# A nanobody against a Pythium oligandrum N-acetyltransferase domain

The target was an N-acetyltransferase domain-containing protein from Pythium oligandrum.

Target sequence: MNAQYESDTLPSMSEFVLRVATPADAEALSALATRTCHDTYGHLPAEDLQMVLTTAFTVDNMRKEIENPLIYTVLLFSKDDETTPCGYGMVHDHRIRIGDNDSAENYIELKRLYLDKSFHGQGAAGILMIHLMDYLREKQRKVVWLGVWENNFRAQKFYQKYGFEETGEYAIPIGTTEDRALLYTLK

Starting nanobody, numbered sequentially rather than by an antibody scheme: QVQLVESGGGLVQAGGSLRLSCAASRRTLGILAMAWFRQAPGKEREFVAKIVIGYNITTYGDSVKGRFTISRDKGKNTVYLQMDSLKPEDTAVYYCAAEVETLGVVTSEDDYYWGQGTQVTVSS

Here is the predicted structure of the unmutated complex.
């Protein structure tokens, strides 16, 4: 075989398995989301963090998000444990819906991309991101966007690597805390 | 939670101009987009214009495109609707609306906040 390619024949997930979530995954996703939220919410006072945990990451809310036809949820597993997910990603179609029907269909959000910290530095985030980017491109919406906390510099650099750029900002109230989120769009 | 205050409505002759403002409270807001709608007596509410906060991406209804311009004041949650070449059919109550960030509760309902409206009357 010529030297132009690596010895791997295809994008290999030899250490990881990726699949679409089903409602049966809601408990596992709730547990995963709860233990991975600190990259985004670890700076909050305890009451504000508890509010996030009891609203956004409950089993019932995770099930509703998995069942929502506008939300695409994927789970990442290590080959060493294919029953406990180690990462997840979510895309929310039609996320900015205000306006007339035709304009509402132009927006899609990369809603969540989280990885258990024990799997950081192994290429796993890239596996998730490449898959989500393929999904986003296939949907062909005019605006692909995400919000990222202003002090999450690692995530900011990661999104920039995949072609996102800062194009704005907005405030996110969380209980007694008001976070400044940077608005990133795909070029 | 979100409070929207419209201003700038009034009476104007056909061919004239008006500028509407909508101010939103920053302290309670995760606003993603702001929009103007209008409703004339006996008609359904009609989309006029929207702006996606932070991007300055604007969209207009067909009946106002080329005559109306939506804009925002960066650093404030205030949007403006510049209305030029006004026609009697532009007479309506104009409403400001905002779509907000939610922290993870998924609903099938629109998460919009609405102002109380401001009257625009265009005389011949």

All structures and binding changes described here were computed predictions, not measurements.

## The CDR loops along the target's strands

In the first design, L103→D lowered predicted binding. The CDR3 leucine had rested against target I174, and with aspartate the binder could not be placed reliably. A short, charged side chain was probably a poor partner for an isoleucine, which offers nothing to replace the water a carboxylate gives up.

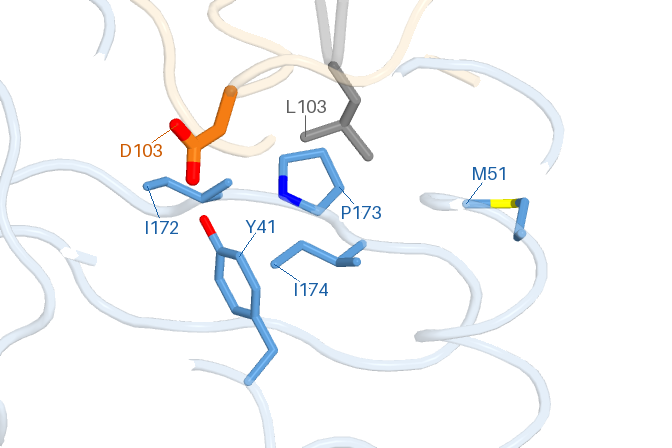
L103→D near target I172, P173 and I174, with the old side chain gray, the new one orange and target residues blue. In every panel, a dashed line is a polar contact in that particular model; some don't hold up in repeat predictions, and the text doesn't count them.

The modeled complex suggested that Y55→K loosened binding relative to the parent sequence. This CDR2 tyrosine had lain across target T167, L183 and T185, whereas the lysine variant found no convincing orientation. Trading a broad ring for a flexible, charged chain presumably suited this largely nonpolar surface badly.

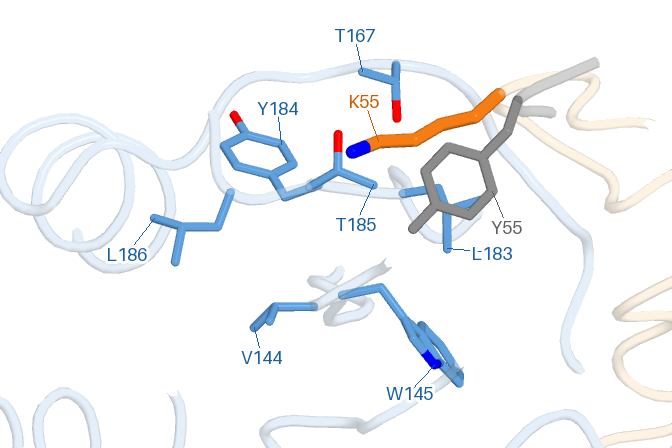
Y55→K laid onto the parent's pose, near target T167, L183 and T185.

Set against the parent sequence, the L29→I variant was indistinguishable in predicted binding. The CDR1 leucine had grazed target A171 and P173, and isoleucine grazed only P173. A salt bridge appeared between binder E99 and target R95 without any clear benefit, and the edit was not kept.

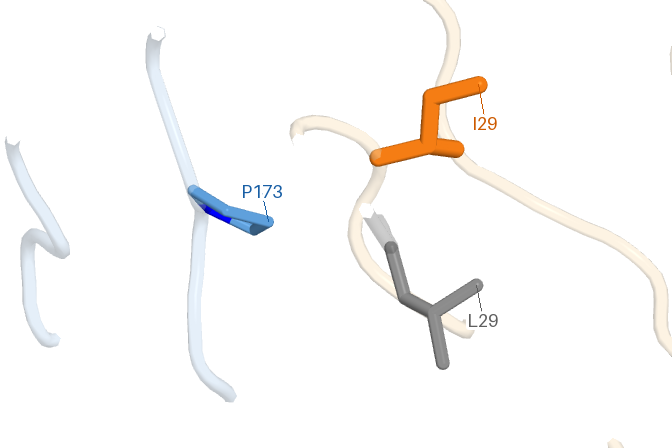
L29→I beside target P173, with the old binder laid onto the new pose.

In terms of predicted binding, T28→P left the binder on par with the parent sequence. Threonine had brushed target P173, while proline settled against target E178. Binder E99 again paired with target R95, but binder E109 lost a backbone hydrogen bond to target R97. These changes may have offset each other, and T28 stayed.

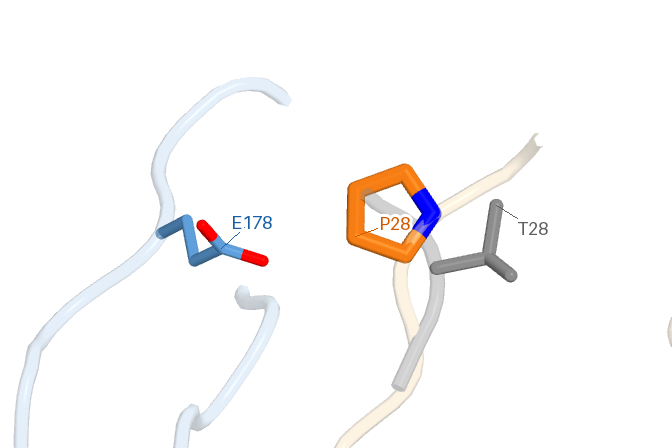
T28→P beside target E178.

## CDR2 and its flanking strand

With G54→N introduced, predicted affinity fell sharply. The glycine had sat in faint contact with target T167, G168, E169 and L183, and the asparagine variant had no dependable pose. One plausible reading was that its amide faced nonpolar surface around L183 without finding hydrogen-bond partners.

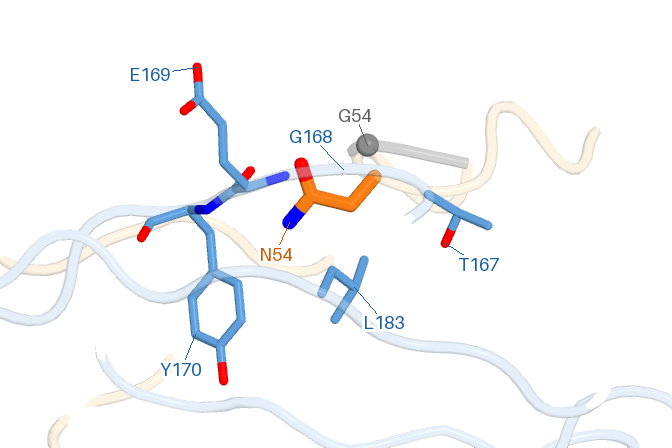
G54→N laid onto the parent's pose, near target T167, G168, E169, Y170 and L183.

When the binder took on Y55→D, its modeled engagement with the target was impaired. The tyrosine's contacts with target T167, L183 and T185 gave way to an uncertain placement. Since lysine had also fared poorly, the trouble probably lay in replacing the ring with a charge of either sign.

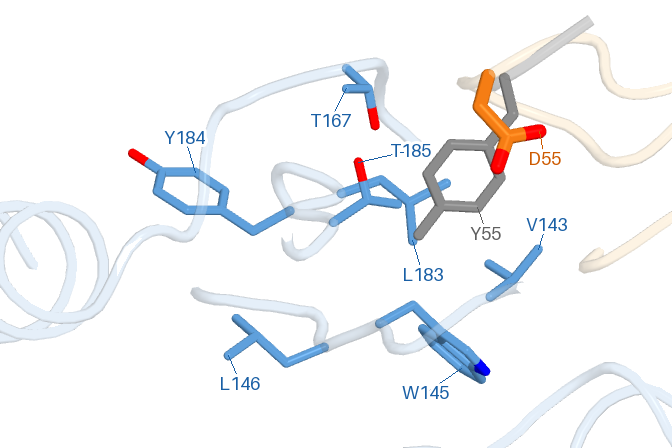
Y55→D laid onto the parent's pose, near target W145, T167, L183 and T185.

K50→L also lowered predicted binding, and the resulting complex was poorly defined. This CDR2 lysine had leaned on target I98 and Y107 while hydrogen-bonding to the I98 backbone. Leucine could supply hydrocarbon but had neither the reach nor the amino group, which suggested that the polar tip mattered.

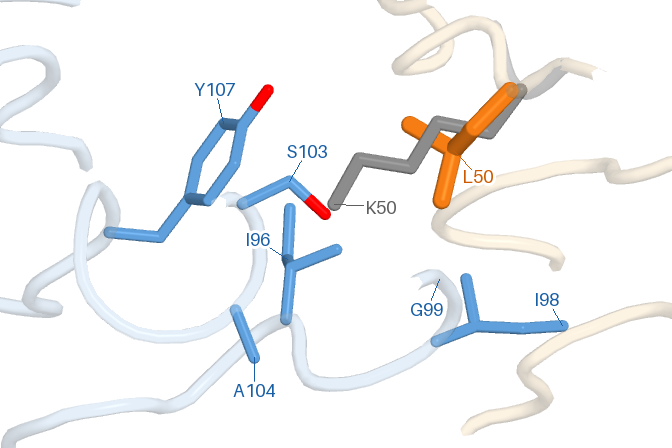
K50→L laid onto the parent's pose, near target I96, I98, S103 and Y107.

## CDR1 and CDR3 at the rim

Modeling suggested that L29→Q weakened binding compared with the parent sequence. Leucine had made only glancing contact with target A171 and P173, yet the glutamine variant could not be positioned with confidence. Those contacts hardly explained the loss. As isoleucine had been tolerated, a nonpolar residue here may have helped shape CDR1.

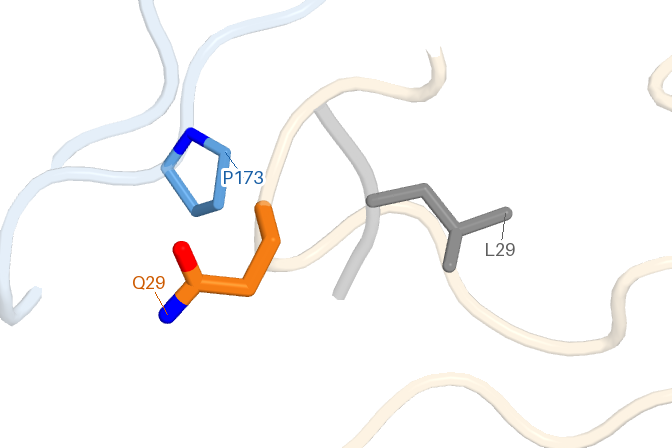
L29→Q laid onto the parent's pose, beside target P173.

The V100→W variant proved inferior to the parent sequence in predicted binding. The CDR3 valine had only skimmed target R95, and tryptophan yielded no trustworthy complex. So slight a contact did not account for the result, though the bulky indole might have disturbed the loop between binder E99 and E101, both of which engaged the target.

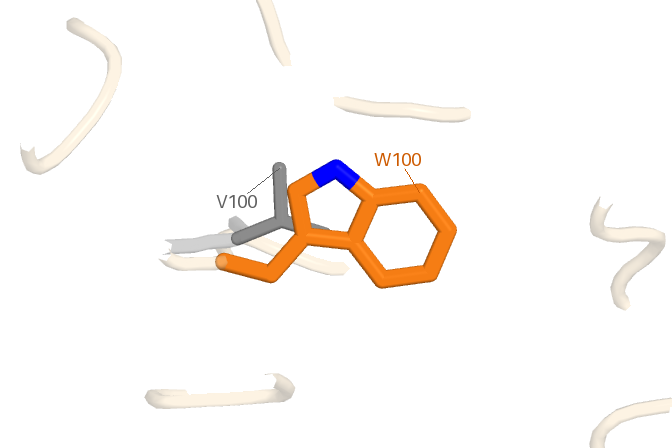
V100→W laid onto the parent's pose, with no target residue close enough to be drawn.

## CDR2 against the target's sheet

For predicted binding, G54→I made the binder far superior to the parent sequence. Where glycine had merely brushed the surface, isoleucine nestled against target I96, W145, Y170 and L183. Binder Y55 gained contact with target Y107 and a hydrogen bond to target T185, while binder E99 formed its salt bridge to target R95 and stopped leaning on R97.

The isoleucine apparently filled a hydrophobic hollow that glycine had left empty. Asparagine, similar in size but polar, had done the opposite, so the benefit seemed to depend on burying hydrocarbon. This design became the parent sequence.

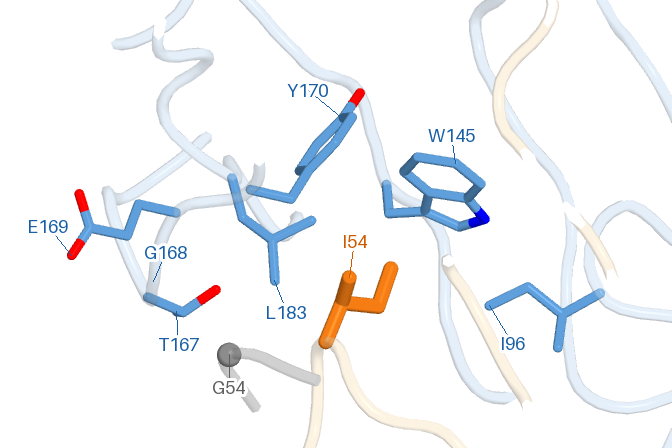
G54→I among target I96, W145, Y170 and L183.

With Y55→V introduced into the new parent, computed affinity held steady. Tyrosine had by now covered target Y107, V143, W145, L183 and T185, whereas valine only grazed most of these and made no hydrogen bond. Binder L32 shifted from target Y170 to I96, binder K50 lost a hydrogen bond to target S103, and binder E101 lost contact with target I172.

The contacts did not explain why these losses cost so little. Perhaps, with I54 in place, a small nonpolar neighbor was enough. The edit was not carried forward.

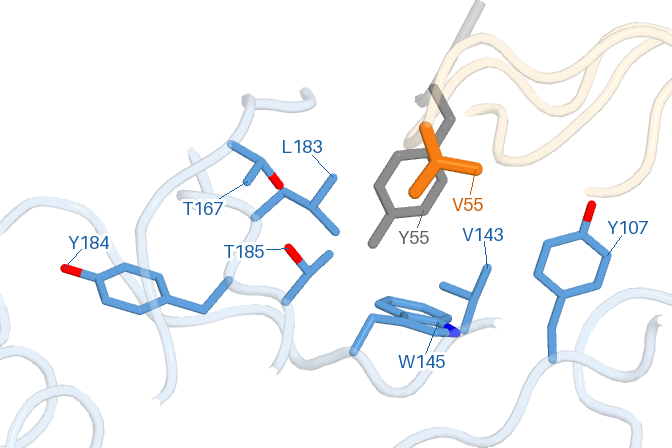
Y55→V near target Y107, V143, W145, L183 and T185.

When the binder took on I54→L, its predicted engagement was preserved. Leucine kept the contacts with target W145, Y170 and L183 but not the one with I96. The hollow seemed to care more about hydrophobic bulk than about where the side chain branched. I54 remained in the parent sequence.

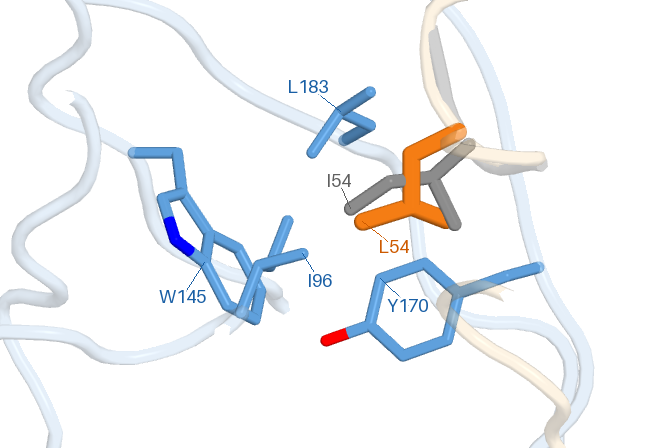
I54→L among target I96, W145, Y170 and L183.

Y55→F raised predicted binding. Removing the hydroxyl gave up the hydrogen bond to target T185, but the ring still covered target Y107, V143, W145, L183 and T185 and now reached I96 as well. Burying a hydroxyl costs hydration, and the bond may not have repaid that cost. Phenylalanine offered valine's nonpolar character with broader coverage, and the design carrying G54→I/Y55→F became the parent sequence.

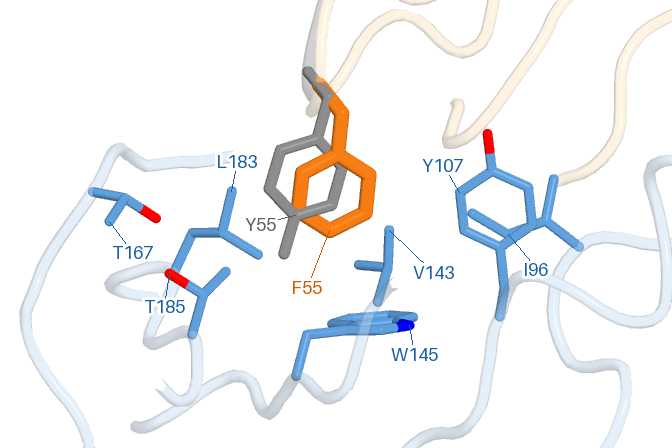
Y55→F among target I96, Y107, V143, W145, L183 and T185.

The modeled complex indicated that F55→E greatly loosened binding. Glutamate hydrogen-bonded to target Y107 and stayed against Y107 and V143, but lost the ring's contacts with target I96, W145, L183 and T185. The new bond was evidently poor compensation for uncovering that surface and bringing a charge into it, in keeping with the lysine and aspartate designs.

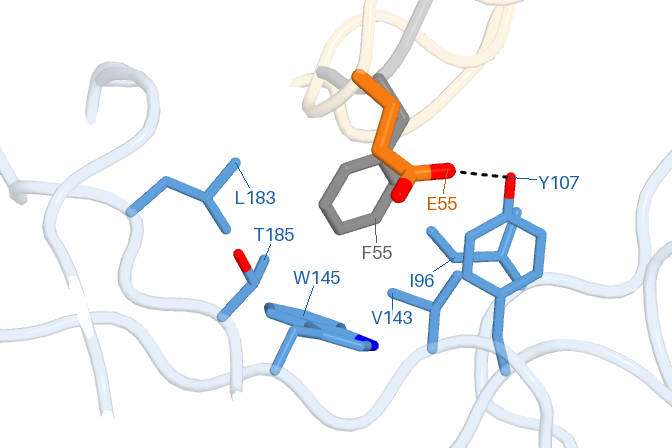
F55→E near target I96, Y107, V143, W145, L183 and T185.

## CDR1 and the base of CDR3

Compared with the parent sequence, the L32→Q variant was predicted to bind less well. In the parent, this CDR1 leucine lightly touched target R95, I96, W145 and Y170. Glutamine hydrogen-bonded to R95 and pressed against I96, while binder F55 lost its own contact with I96. In CDR3, L103 met target V52, V105 met target E65, and the G104 backbone bonded to target K111.

These additions brought no net gain, perhaps because an amide at the edge of the hydrophobic patch unsettled the fit of CDR2.

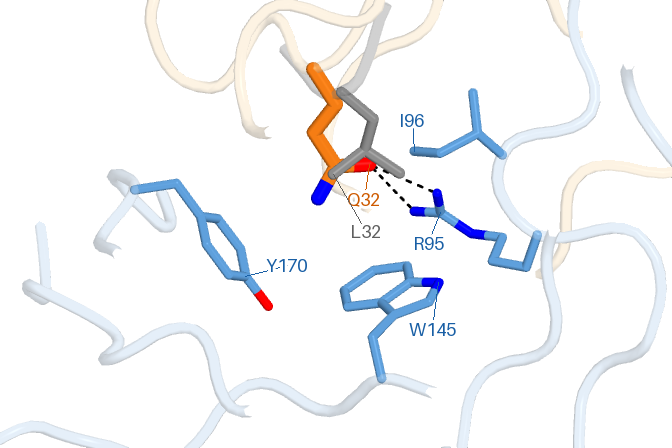
L32→Q near target R95, I96, W145 and Y170.

In terms of predicted binding, A98→F left the binder inferior to the parent sequence. Alanine, at the base of CDR3, had only just reached target I98, and the much larger phenylalanine did no more. The contacts left the decline unexplained, although the ring may have crowded the binder's own structure.

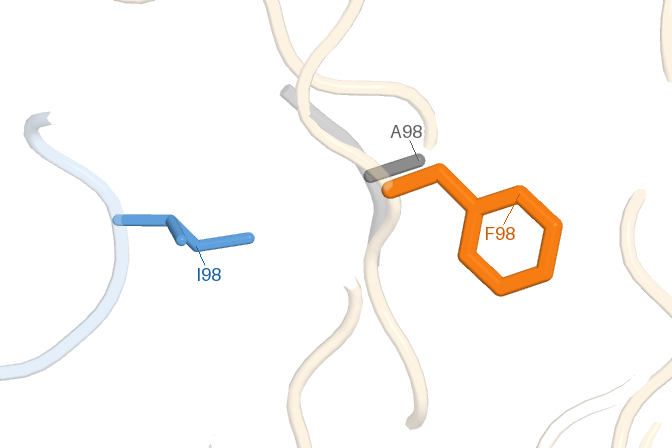
A98→F beside target I98.

With R27→M introduced, predicted affinity stayed about level. Neither arginine nor methionine made a consistent contact with the target, so the charge at this CDR1 position seemed to matter little. The edit was not kept.

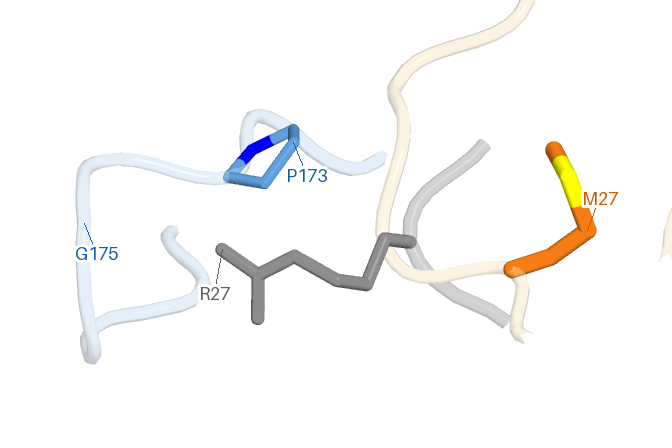
R27→M near target P173 and G175.

## The complex as a whole

The best design carried G54→I/Y55→F. It was predicted to bind far better than the starting nanobody, although its modeled interface was only moderately confident.

Final sequence: QVQLVESGGGLVQAGGSLRLSCAASRRTLGILAMAWFRQAPGKEREFVAKIVIIFNITTYGDSVKGRFTISRDKGKNTVYLQMDSLKPEDTAVYYCAAEVETLGVVTSEDDYYWGQGTQVTVSS

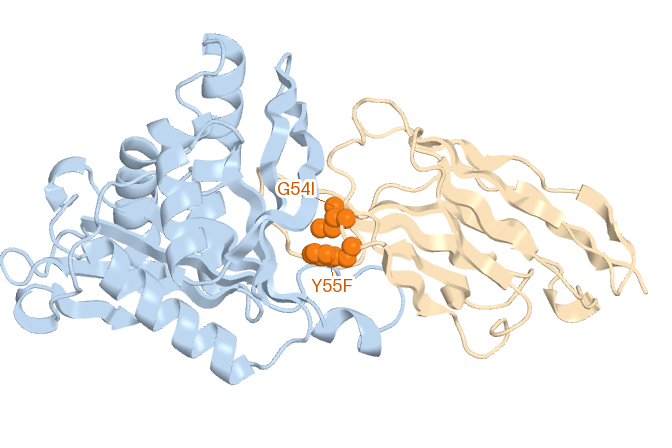
The whole final complex, with the target pale blue, the binder pale orange and the side chains that differ from the start as orange spheres.

## What the target asked of a binder

The predictions most clearly favored covering the hydrophobic patch formed by target I96, Y107, V143, W145, Y170 and L183. Binder position 54 needed an aliphatic side chain, isoleucine or leucine. Position 55 did best with phenylalanine, while tyrosine and valine were serviceable, and binder V52 adjoined them against target I96 and Y107.

The target's loop from R95 to D100 called for mixed chemistry. Binder A35, F37 and F47 lay against it, K50, E99 and Y112 hydrogen-bonded to its backbone, and E99 and E101 formed salt bridges with R95. Of these, only K50 was edited, and the predictions preferred it to leucine; the others' roles rested on modeled contacts alone. Toward the rim, binder G30 made a backbone hydrogen bond with target A171, and leucine at binder position 103 suited target I174 better than aspartate did.

The edits to avoid, by these predictions, were charges at binder positions 55 and 103, amides at 29, 32 and 54, and large aromatic rings at 98 and 100. Positions 27 and 28 tolerated the substitutions tried. Overall, the models favored keeping the polar contacts to the target's loop and filling the neighboring patch with well-fitted hydrocarbon, even at the price of a hydrogen bond.